Researcher: The target is a bacterial helix-turn-helix transcriptional regulator.

Target sequence: MKEGTVELPGNCRLTSNYDVLQWDVREGCEVRQILDRIADKWSLLVIALLDKRTMRFAELLRSIEGVSKRMLTTTLRQLERDGIVERTVYPTVPPKVEYNLTPLGNSLHETVQALVIWTEANQAKIAEARSRYETRQGEGV

Starting binder: ESALARIFRAIMRSARVMRRNAKSPSLRAYARRLQRAFRFLKRAFGIPLTPEEEADDDDDDDDD

A model of the two together, with the target as the first chain:
Amino acid sequence: MKEGTVELPGNCRLTSNYDVLQWDVREGCEVRQILDRIADKWSLLVIALLDKRTMRFAELLRSIEGVSKRMLTTTLRQLERDGIVERTVYPTVPPKVEYNLTPLGNSLHETVQALVIWTEANQAKIAEARSRYETRQGEGV
Amino acid sequence: ESALARIFRAIMRSARVMRRNAKSPSLRAYARRLQRAFRFLKRAFGIPLTPEEEADDDDDDDDD
């Protein structure tokens, strides 16, 4: 079996001896899909607003400068489709619609926050390691 | 462009949107933390910043 022999739509590439830590490996497909969600223009802001709370559409709309109703609706629909956001419709008069992060959505945001915190805590160590590597290569000109 | 570079660029674009469009000062501060962290990671991974990301870096401490 050779590289590129199996092409799976929406899946990571599957090749023998493939580096499983790459973004394109099967395990990395879920990471790529998750990152695609927060990479959408308004998605991360919506996710951050819903962190540990429930909000109605109008509250979200008022919390975001410059977003149109159409853009916010599209963003919420995409997040709901991917299991990041839960939409709950209460049959009141008029109907009340609320949004919250699912457990998956909370986990995604916690992962992003953890990466930020880790980066902040380790900037000096990372910079030092890069400097040492470049010095040791002898070609780090 | 690598998948990593695309994802980092997109995340930083989303963080820029949050910084500019969130009414909450705490969310704007969070967005700046995101931008700084991912800018650092791009540099550590040897991924060049986009012109927009370089402009954001220059304006991090200014709020005109």
């Amino acid at each position: 079996m050779k590289e590129g022999t199996v092409e799976l739509p929406g899946n990571c590439r599957l090749t023998s001896n493939y580096d499983v830590l790459q973004w394109d490996v099967r395990e990395g497909c879920e990471v790529r899909q998750i990152l695609d969600r927060i990479a959408d223009k308004w998605s991360l802001l919506v996710i951050a607003l819903l962190d540990k709370r429930t909000m109605r559409f109008a509250e979200l709309l008022r919390s975001i400068e410059g977003v149109s109703k159409r853009m916010l609706t599209t963003t919420l629909r995409q997040l709901e489709r991917d299991g990041i956001v839960e939409r709950t419709v209460y049959p009141t008069v008029p109907p009340k619609v609320e949004y919250n992060l699912t457990p998956l959505g909370n986990s995604l945001h916690e992962t992003v926050q953890a990466l930020v915190i880790w980066t902040e805590a380790n900037q000096a160590k990372i910079a030092e390691a890069r400097s040492r590597y470049e010095t040791r290569q002898g070609e780090g000109v | 462009e690598s998948a990593l570079a695309r994802i980092f660029r997109a995340i930083m674009r989303s963080a820029r949107v949050m910084r500019r469009n969130a009414k909450s000062p705490s969310l704007r501060a969070y967005a700046r933390r995101l931008q700084r962290a991912f800018r650092f990671l791009k540099r550590a991974f040897g991924i060049p910043l986009t012109p927009e990301e370089e402009a954001d870096d220059d304006d991090d401490d200014d709020d005109d």

Modeller: All structures and outcomes here are computed predictions, not laboratory measurements.

Researcher: What do the binder substitutions Ile7Lys, Asn21Ser and Lys23Arg do?

Modeller: They are expected to reduce affinity, so the starting binder remains the parent sequence. Lys7 gains a salt bridge to target Asp36 but gives up nonpolar contact with target Trp23 and Leu35. Ser21 loses target Trp42, and Arg23 loses the hydrogen bonds to the target backbone at Arg62 and Ser63. Any of these losses could matter.

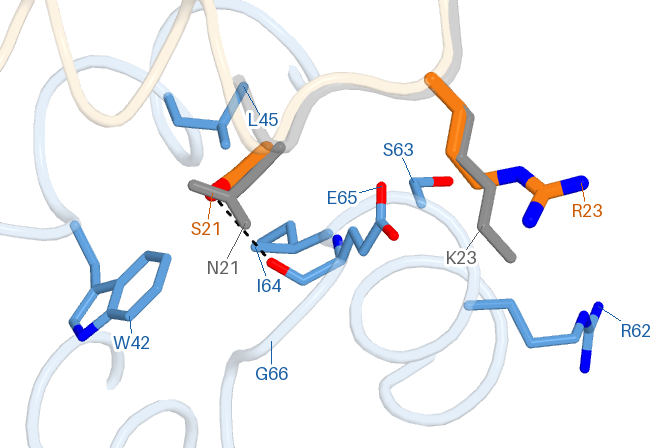
Asn21Ser and Lys23Arg near target Trp42, Arg62, Ser63 and Glu65, with old side chains gray, new ones orange and target residues blue. These views use one predicted model apiece and draw its polar contacts as dashes; the text goes by what most predictions agree on, which may be fewer bonds.

Researcher: And Ala10Arg, Leu34Glu and Leu41Phe?

Modeller: Predicted affinity is about the same, and they are not kept. Arg10 adds a salt bridge to target Asp40, Glu34 reaches target Val112, and Phe41 trades target Thr119 for Trp118. Losses may offset the gains, since binder Phe38 leaves target Leu115 and binder Tyr30 stops hydrogen bonding to target His109.

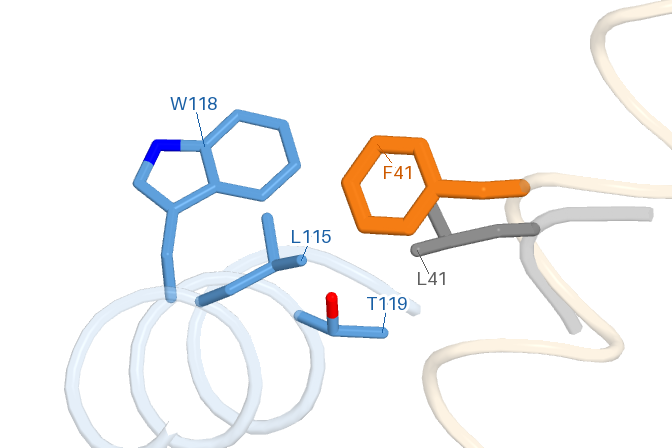
Leu41Phe beside target Leu115, Trp118 and Thr119.

Researcher: What about Leu4Tyr, Ser14Gln and Ala15Ile?

Modeller: This variant is less likely to bind, by the model. Binder positions 4 and 15 make no lasting contact. Ser14 hydrogen bonds to the target backbone at Ile38, Ala39 and Asp40, whereas Gln14 bonds at Ile38 and Leu44. The longer side chain may fit poorly so close to the backbone.

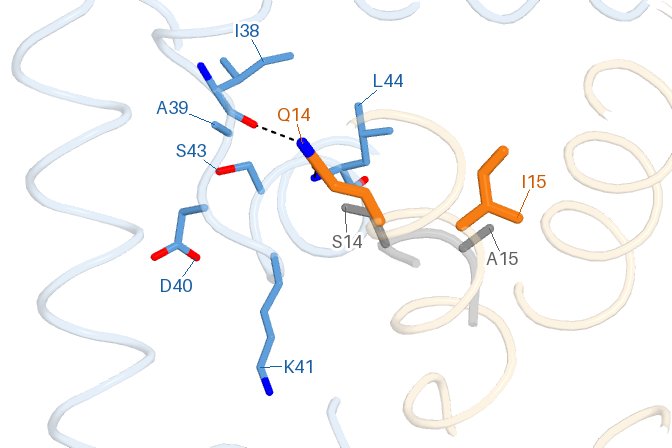
Ser14Gln and Ala15Ile with target Ile38, Ala39, Asp40 and Leu44.

Researcher: How do Ala3Gly, Leu4Ile and Leu27Glu fare?

Modeller: They are expected to reduce affinity sharply, and the binder cannot be placed reliably. In the parent sequence, Ala3 touches target Trp23 and Leu27 rests against target Ala48 and Leu49. A charge on that nonpolar patch is plausibly costly, though glycine could also loosen the first helix.

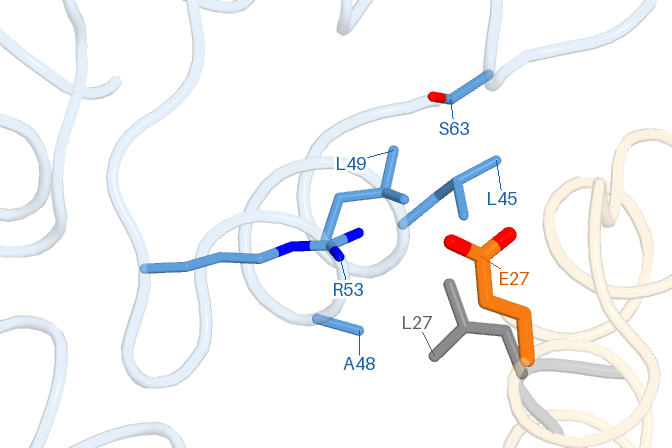
Leu27Glu, overlaid on the parent sequence's pose, near target Leu45, Ala48 and Leu49.

Researcher: What happens with Ile7Tyr and Ala22Tyr?

Modeller: Binding is far less likely, by the model, with no trustworthy arrangement to inspect. Binder Ile7 ordinarily meets target Trp23 and Leu35, while Ala22, in the binder's loop, grazes target Leu45 and Ser63. Either site may lack room for tyrosine.

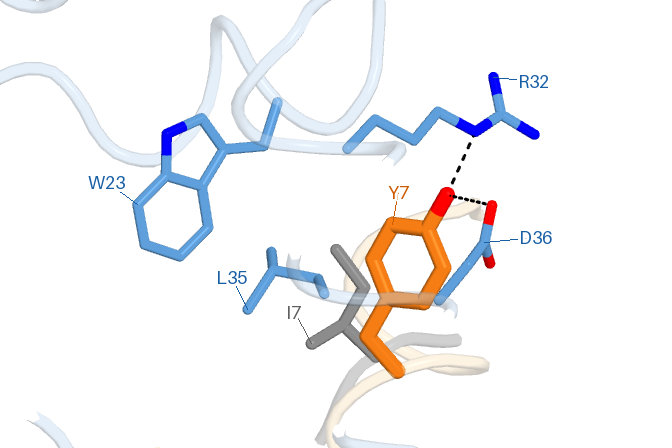
Ile7Tyr with target Trp23, Arg32, Leu35 and Asp36.

Researcher: And Asn21Leu with Leu34Gln?

Modeller: A large drop in affinity is expected, and the binder's placement becomes uncertain. Asn21 lies against target Trp42 and Glu65, and Leu34 against target Val116. The pair removes a polar group from a partly polar site and adds one to a nonpolar site, and either could be responsible.

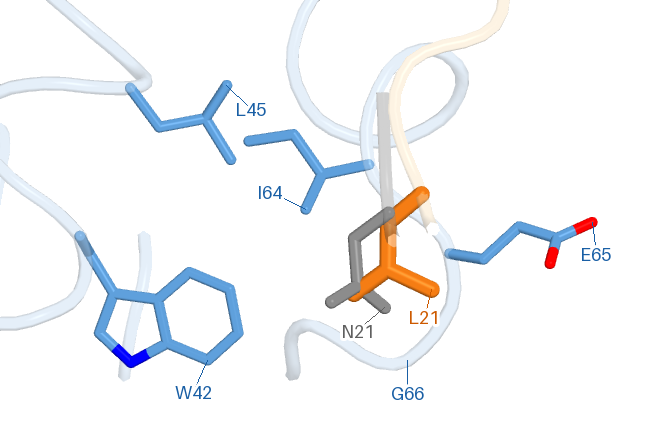
Asn21Leu near target Trp42 and Glu65.

Researcher: What do Leu4Val, Val17Ile and Lys23Leu give?

Modeller: They are expected to reduce affinity. Val4 has no steady partner, and Ile17 keeps target Lys41 and Trp42. Leu23 loses lysine's hydrogen bond to the backbone of target Arg62, which may help secure the loop. Binder Ile7 also slips off target Trp23.

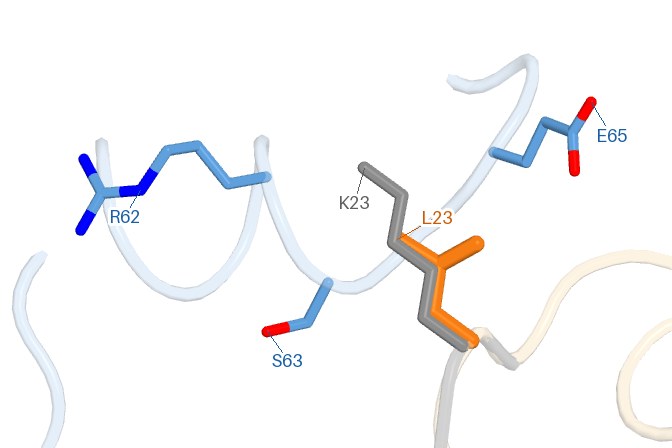
Lys23Leu beside target Arg62, Ser63 and Glu65.

Researcher: What about Ala3Pro and Ala44Leu?

Modeller: The pair is expected to enhance affinity, and this variant becomes the parent sequence. The contacts do not explain it: Pro3 loses target Trp23, and Leu44 only brushes target Arg130. Proline is often tolerated in a helix's first turn, but neither substitution can be credited alone.

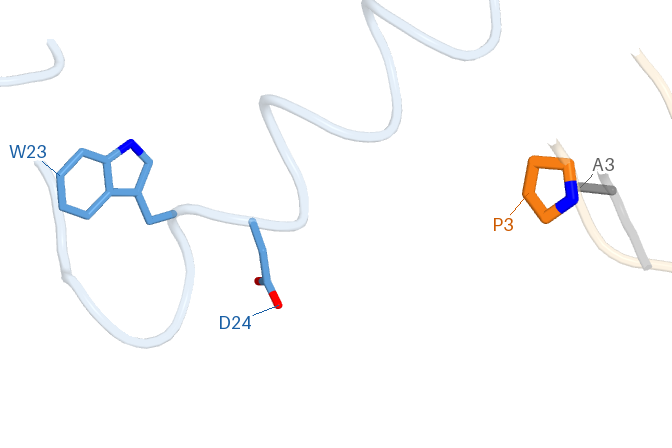
Ala3Pro with target Trp23 and Asp24.

Researcher: How do Ala15Gly, Asn21His and Leu27Ile fare on that background?

Modeller: The variant is more likely to bind, by the model, so all three enter the parent sequence. Gly15 makes no lasting contact. His21 keeps target Trp42 and the hydrogen bonds to the backbone of target Glu65. Ile27 touches target Ala48 as well as Leu49, and binder Arg13 now meets target Lys41. A closer fit at 21 or 27 may be the reason, even though binder Tyr30 loses its hydrogen bond to target His109.

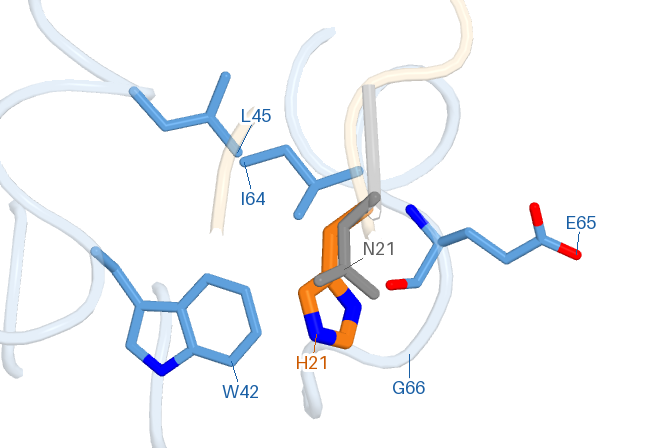
Asn21His near target Trp42, Leu45 and Glu65.

Researcher: And Val17Thr, Tyr30Phe and Asp57Gln?

Modeller: They are expected to reduce affinity relative to the new parent sequence. Thr17 retains target Lys41 and Trp42, and binder position 57 has no steady contact. Phe30 keeps target Gln113 but loses His109, suggesting that the tyrosine hydroxyl helps span this polar patch.

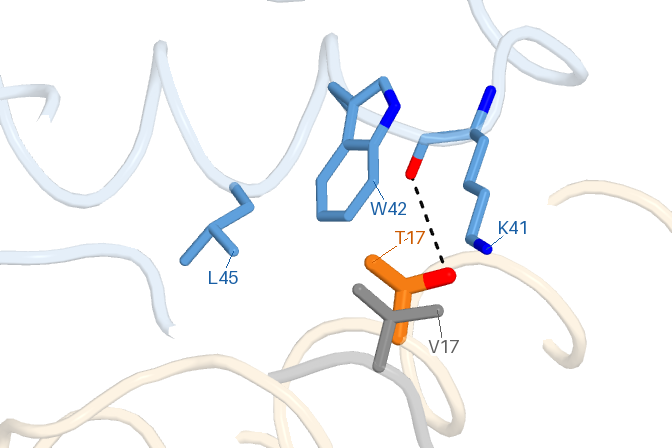
Val17Thr beside target Lys41, Trp42 and Leu45.

Researcher: What happens with Val17Trp, Arg33Lys and Leu34Met?

Modeller: By the model, binding is much less likely. Trp17 keeps valine's partners and Met34 adds target Val112, but Lys33 loses target Val116 and the salt bridge to target Glu120. Binder Arg13, Ile27 and Leu41 also shed contacts, so the bulky tryptophan may be shifting the helices.

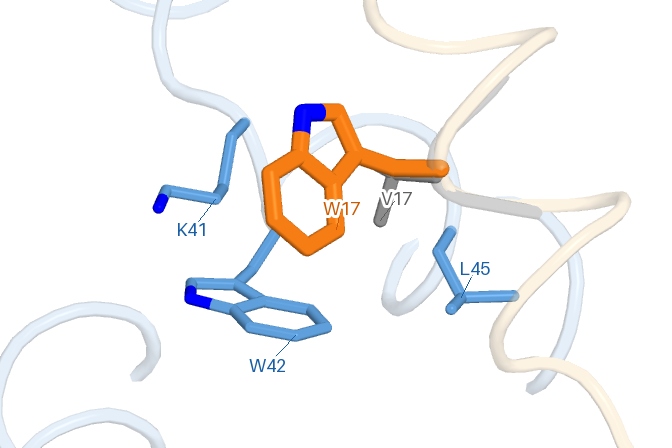
Val17Trp beside target Lys41, Trp42 and Leu45.

Researcher: What about Pro3Glu, Met18Phe and Phe40Arg?

Modeller: They are expected to reduce affinity greatly, and no dependable complex emerges. In the parent sequence, Pro3 has no steady partner, Met18 lies on target Leu44 and Leu45, and Phe40 covers target Thr119, Gln123 and Ile126. A rigid ring at 18 or a charge at 40 could disrupt that packing.

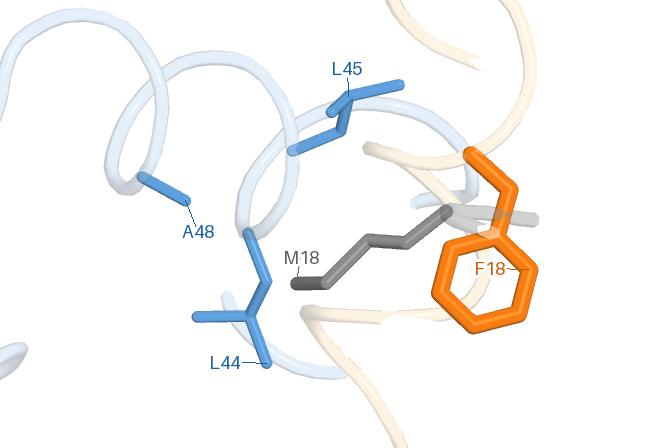
Met18Phe, overlaid on the parent sequence's pose, near target Leu44, Leu45 and Ala48.

Researcher: And Val17Thr with Glu53Asp?

Modeller: Expected affinity is essentially unchanged, and the parent sequence stays. Thr17, similar in shape to valine, keeps its contacts and adds a hydrogen bond to the backbone of target Lys41. Binder position 53 makes no lasting contact, so threonine at 17 appears tolerated.

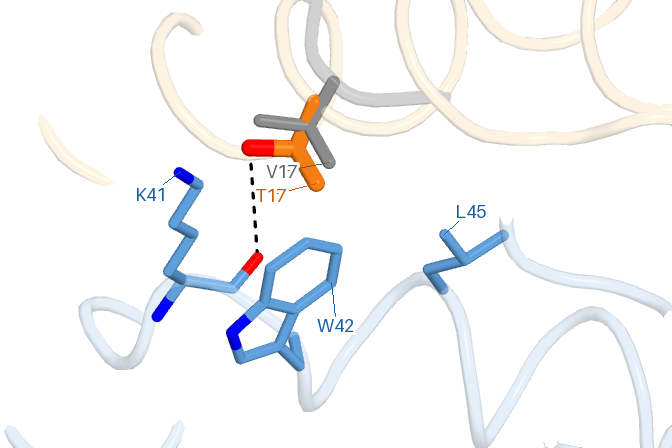
Val17Thr with target Lys41, Trp42 and Leu45.

Researcher: What do Arg33Val and Leu41Phe do?

Modeller: They make binding far less likely, by the model. Val33 touches target Val116 and Glu120 but cannot form the salt bridge, and Phe41 only skims target Leu115 and Thr119. Binder Leu44 leaves target Ile126, and binder Arg43 nears the like charge of target Arg130. Leu41Phe appeared earlier in a neutral variant, which points tentatively to position 33.

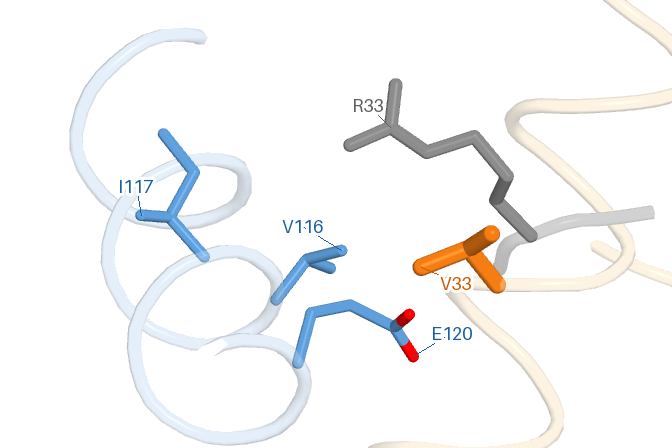
Arg33Val near target Val116, Ile117 and Glu120.

Researcher: How about Val17Thr and Tyr30Phe by themselves?

Modeller: The pair is expected to reduce affinity strongly. Phe30 again loses target His109, and binder Arg13 loses target Lys41. Since Thr17 seems tolerated, Tyr30Phe is the likelier cause. The contacts do not explain why the drop is milder when Asp57Gln is included.

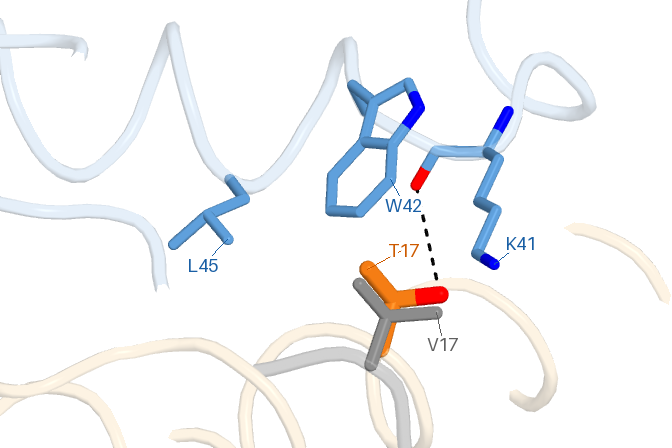
Val17Thr near target Lys41, Trp42 and Leu45.

Researcher: And Phe38Leu, Phe40Leu and Leu41His?

Modeller: This variant is less likely to bind, by the model. Leu38 loses target Val116 and scarcely reaches Leu115, Leu40 gives up target Gln123 and Ile126, and His41 loses target Leu115 while just grazing Thr119. Smaller or more polar side chains seem to cover this target helix less well.

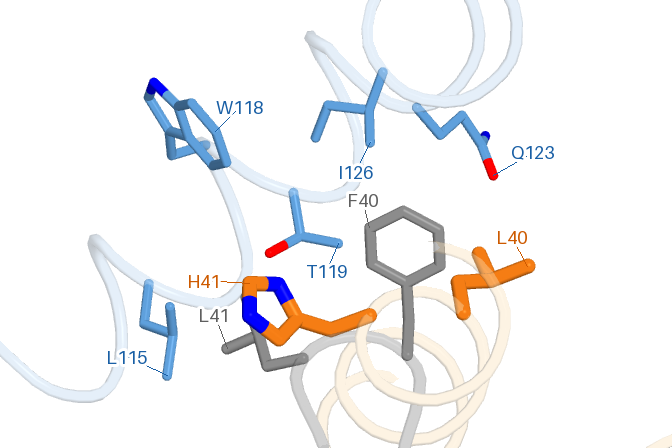
Phe40Leu and Leu41His with target Leu115, Thr119, Gln123 and Ile126.

Researcher: What happens with Ala10Val, Ala22Leu and Leu34Val?

Modeller: Predicted affinity falls steeply, and the binder has no reliable placement. Ala10 sits against target Ile38 and Ala39, and Ala22 is close to target Leu45 and Ser63, so larger residues may crowd either site. The shorter Val34 might also cover target Val116 poorly.

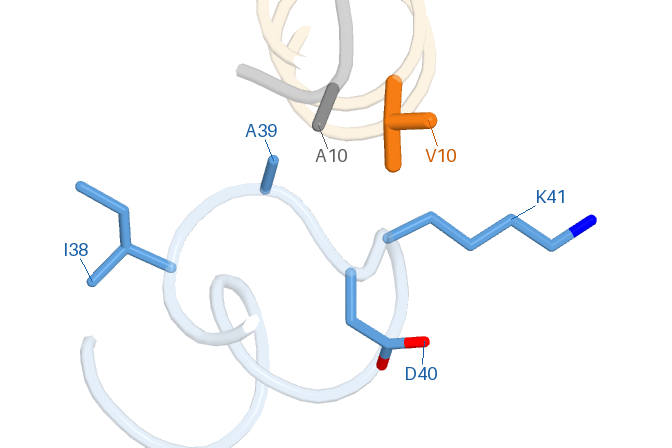
Ala10Val beside target Ile38, Ala39, Asp40 and Lys41.

Researcher: What about Arg13Glu and Phe40Tyr?

Modeller: Binding is about as likely as before, by the model, and neither is carried forward. Glu13 loses target Lys41, while Tyr40 preserves the ring's contacts with target Thr119, Gln123 and Ile126. This suggests that the contact at 13 is dispensable and either ring serves at 40.

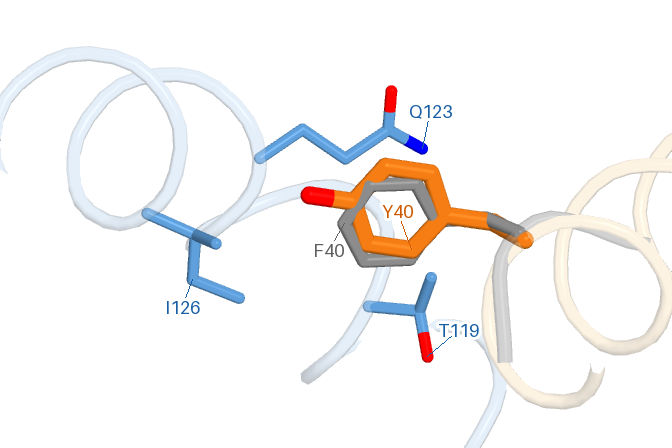
Phe40Tyr with target Thr119, Gln123 and Ile126.

Researcher: And Arg6Trp with Ser14Thr?

Modeller: They are expected to reduce affinity. Trp6 removes a positive charge near target Arg32 and meets target Leu35 and Asp36, while Thr14 keeps target Leu44. Those contacts do not explain the decline, but binder Ile27 loses target Ala48 and binder Leu34 loses target Val116, so added bulk may unseat the second helix.

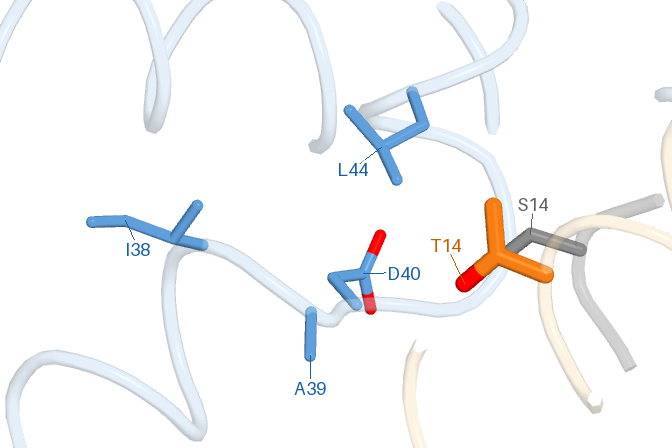
Ser14Thr near target Ile38, Ala39, Asp40 and Leu44.

Researcher: Which design comes out best overall?

Modeller: The one carrying Ala3Pro, Ala15Gly, Asn21His, Leu27Ile and Ala44Leu. It is far more likely to bind than the starting binder, by the model, and its interface is predicted with confidence.

Final binder: ESPLARIFRAIMRSGRVMRRHAKSPSIRAYARRLQRAFRFLKRLFGIPLTPEEEADDDDDDDDD

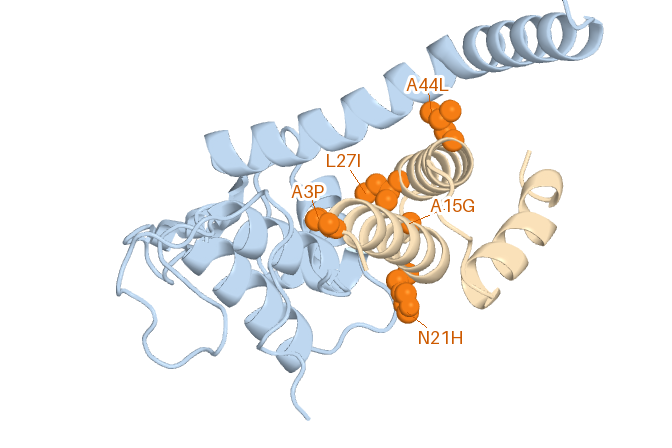
The whole final complex, with the target pale blue, the binder pale orange and side chains that differ from the start as orange spheres.

Researcher: What does this target want from a binder?

Modeller: The substitutions come in groups, so preferences at single positions are inferences. On the binder's first helix, the predictions favor nonpolar Ile7 against target Leu35, small Ala10 and Ser14 along the target stretch from Ile38 to Leu44, and flexible Met18 on target Leu44 and Leu45. Valine or threonine at 17 and histidine at 21 suit target Trp42. In the loop, Lys23 supplies hydrogen bonds to the target backbone.

On the second helix, they favor nonpolar Ile27 on target Ala48 and Leu49, tyrosine at 30 beside target His109, and arginine at 33 paired with target Glu120. Binder Leu34, Ala37, Phe38, Leu41, Leu44 and an aromatic ring at 40 cover the target helix from Leu115 to Ile126.

The predictions argue against extra bulk at binder positions 14, 17 and 22, charge at 7, 27 or 40, and removing the Tyr30 hydroxyl or the Arg33 salt bridge. They favor keeping both helices and the loop seated together over gaining an isolated new contact.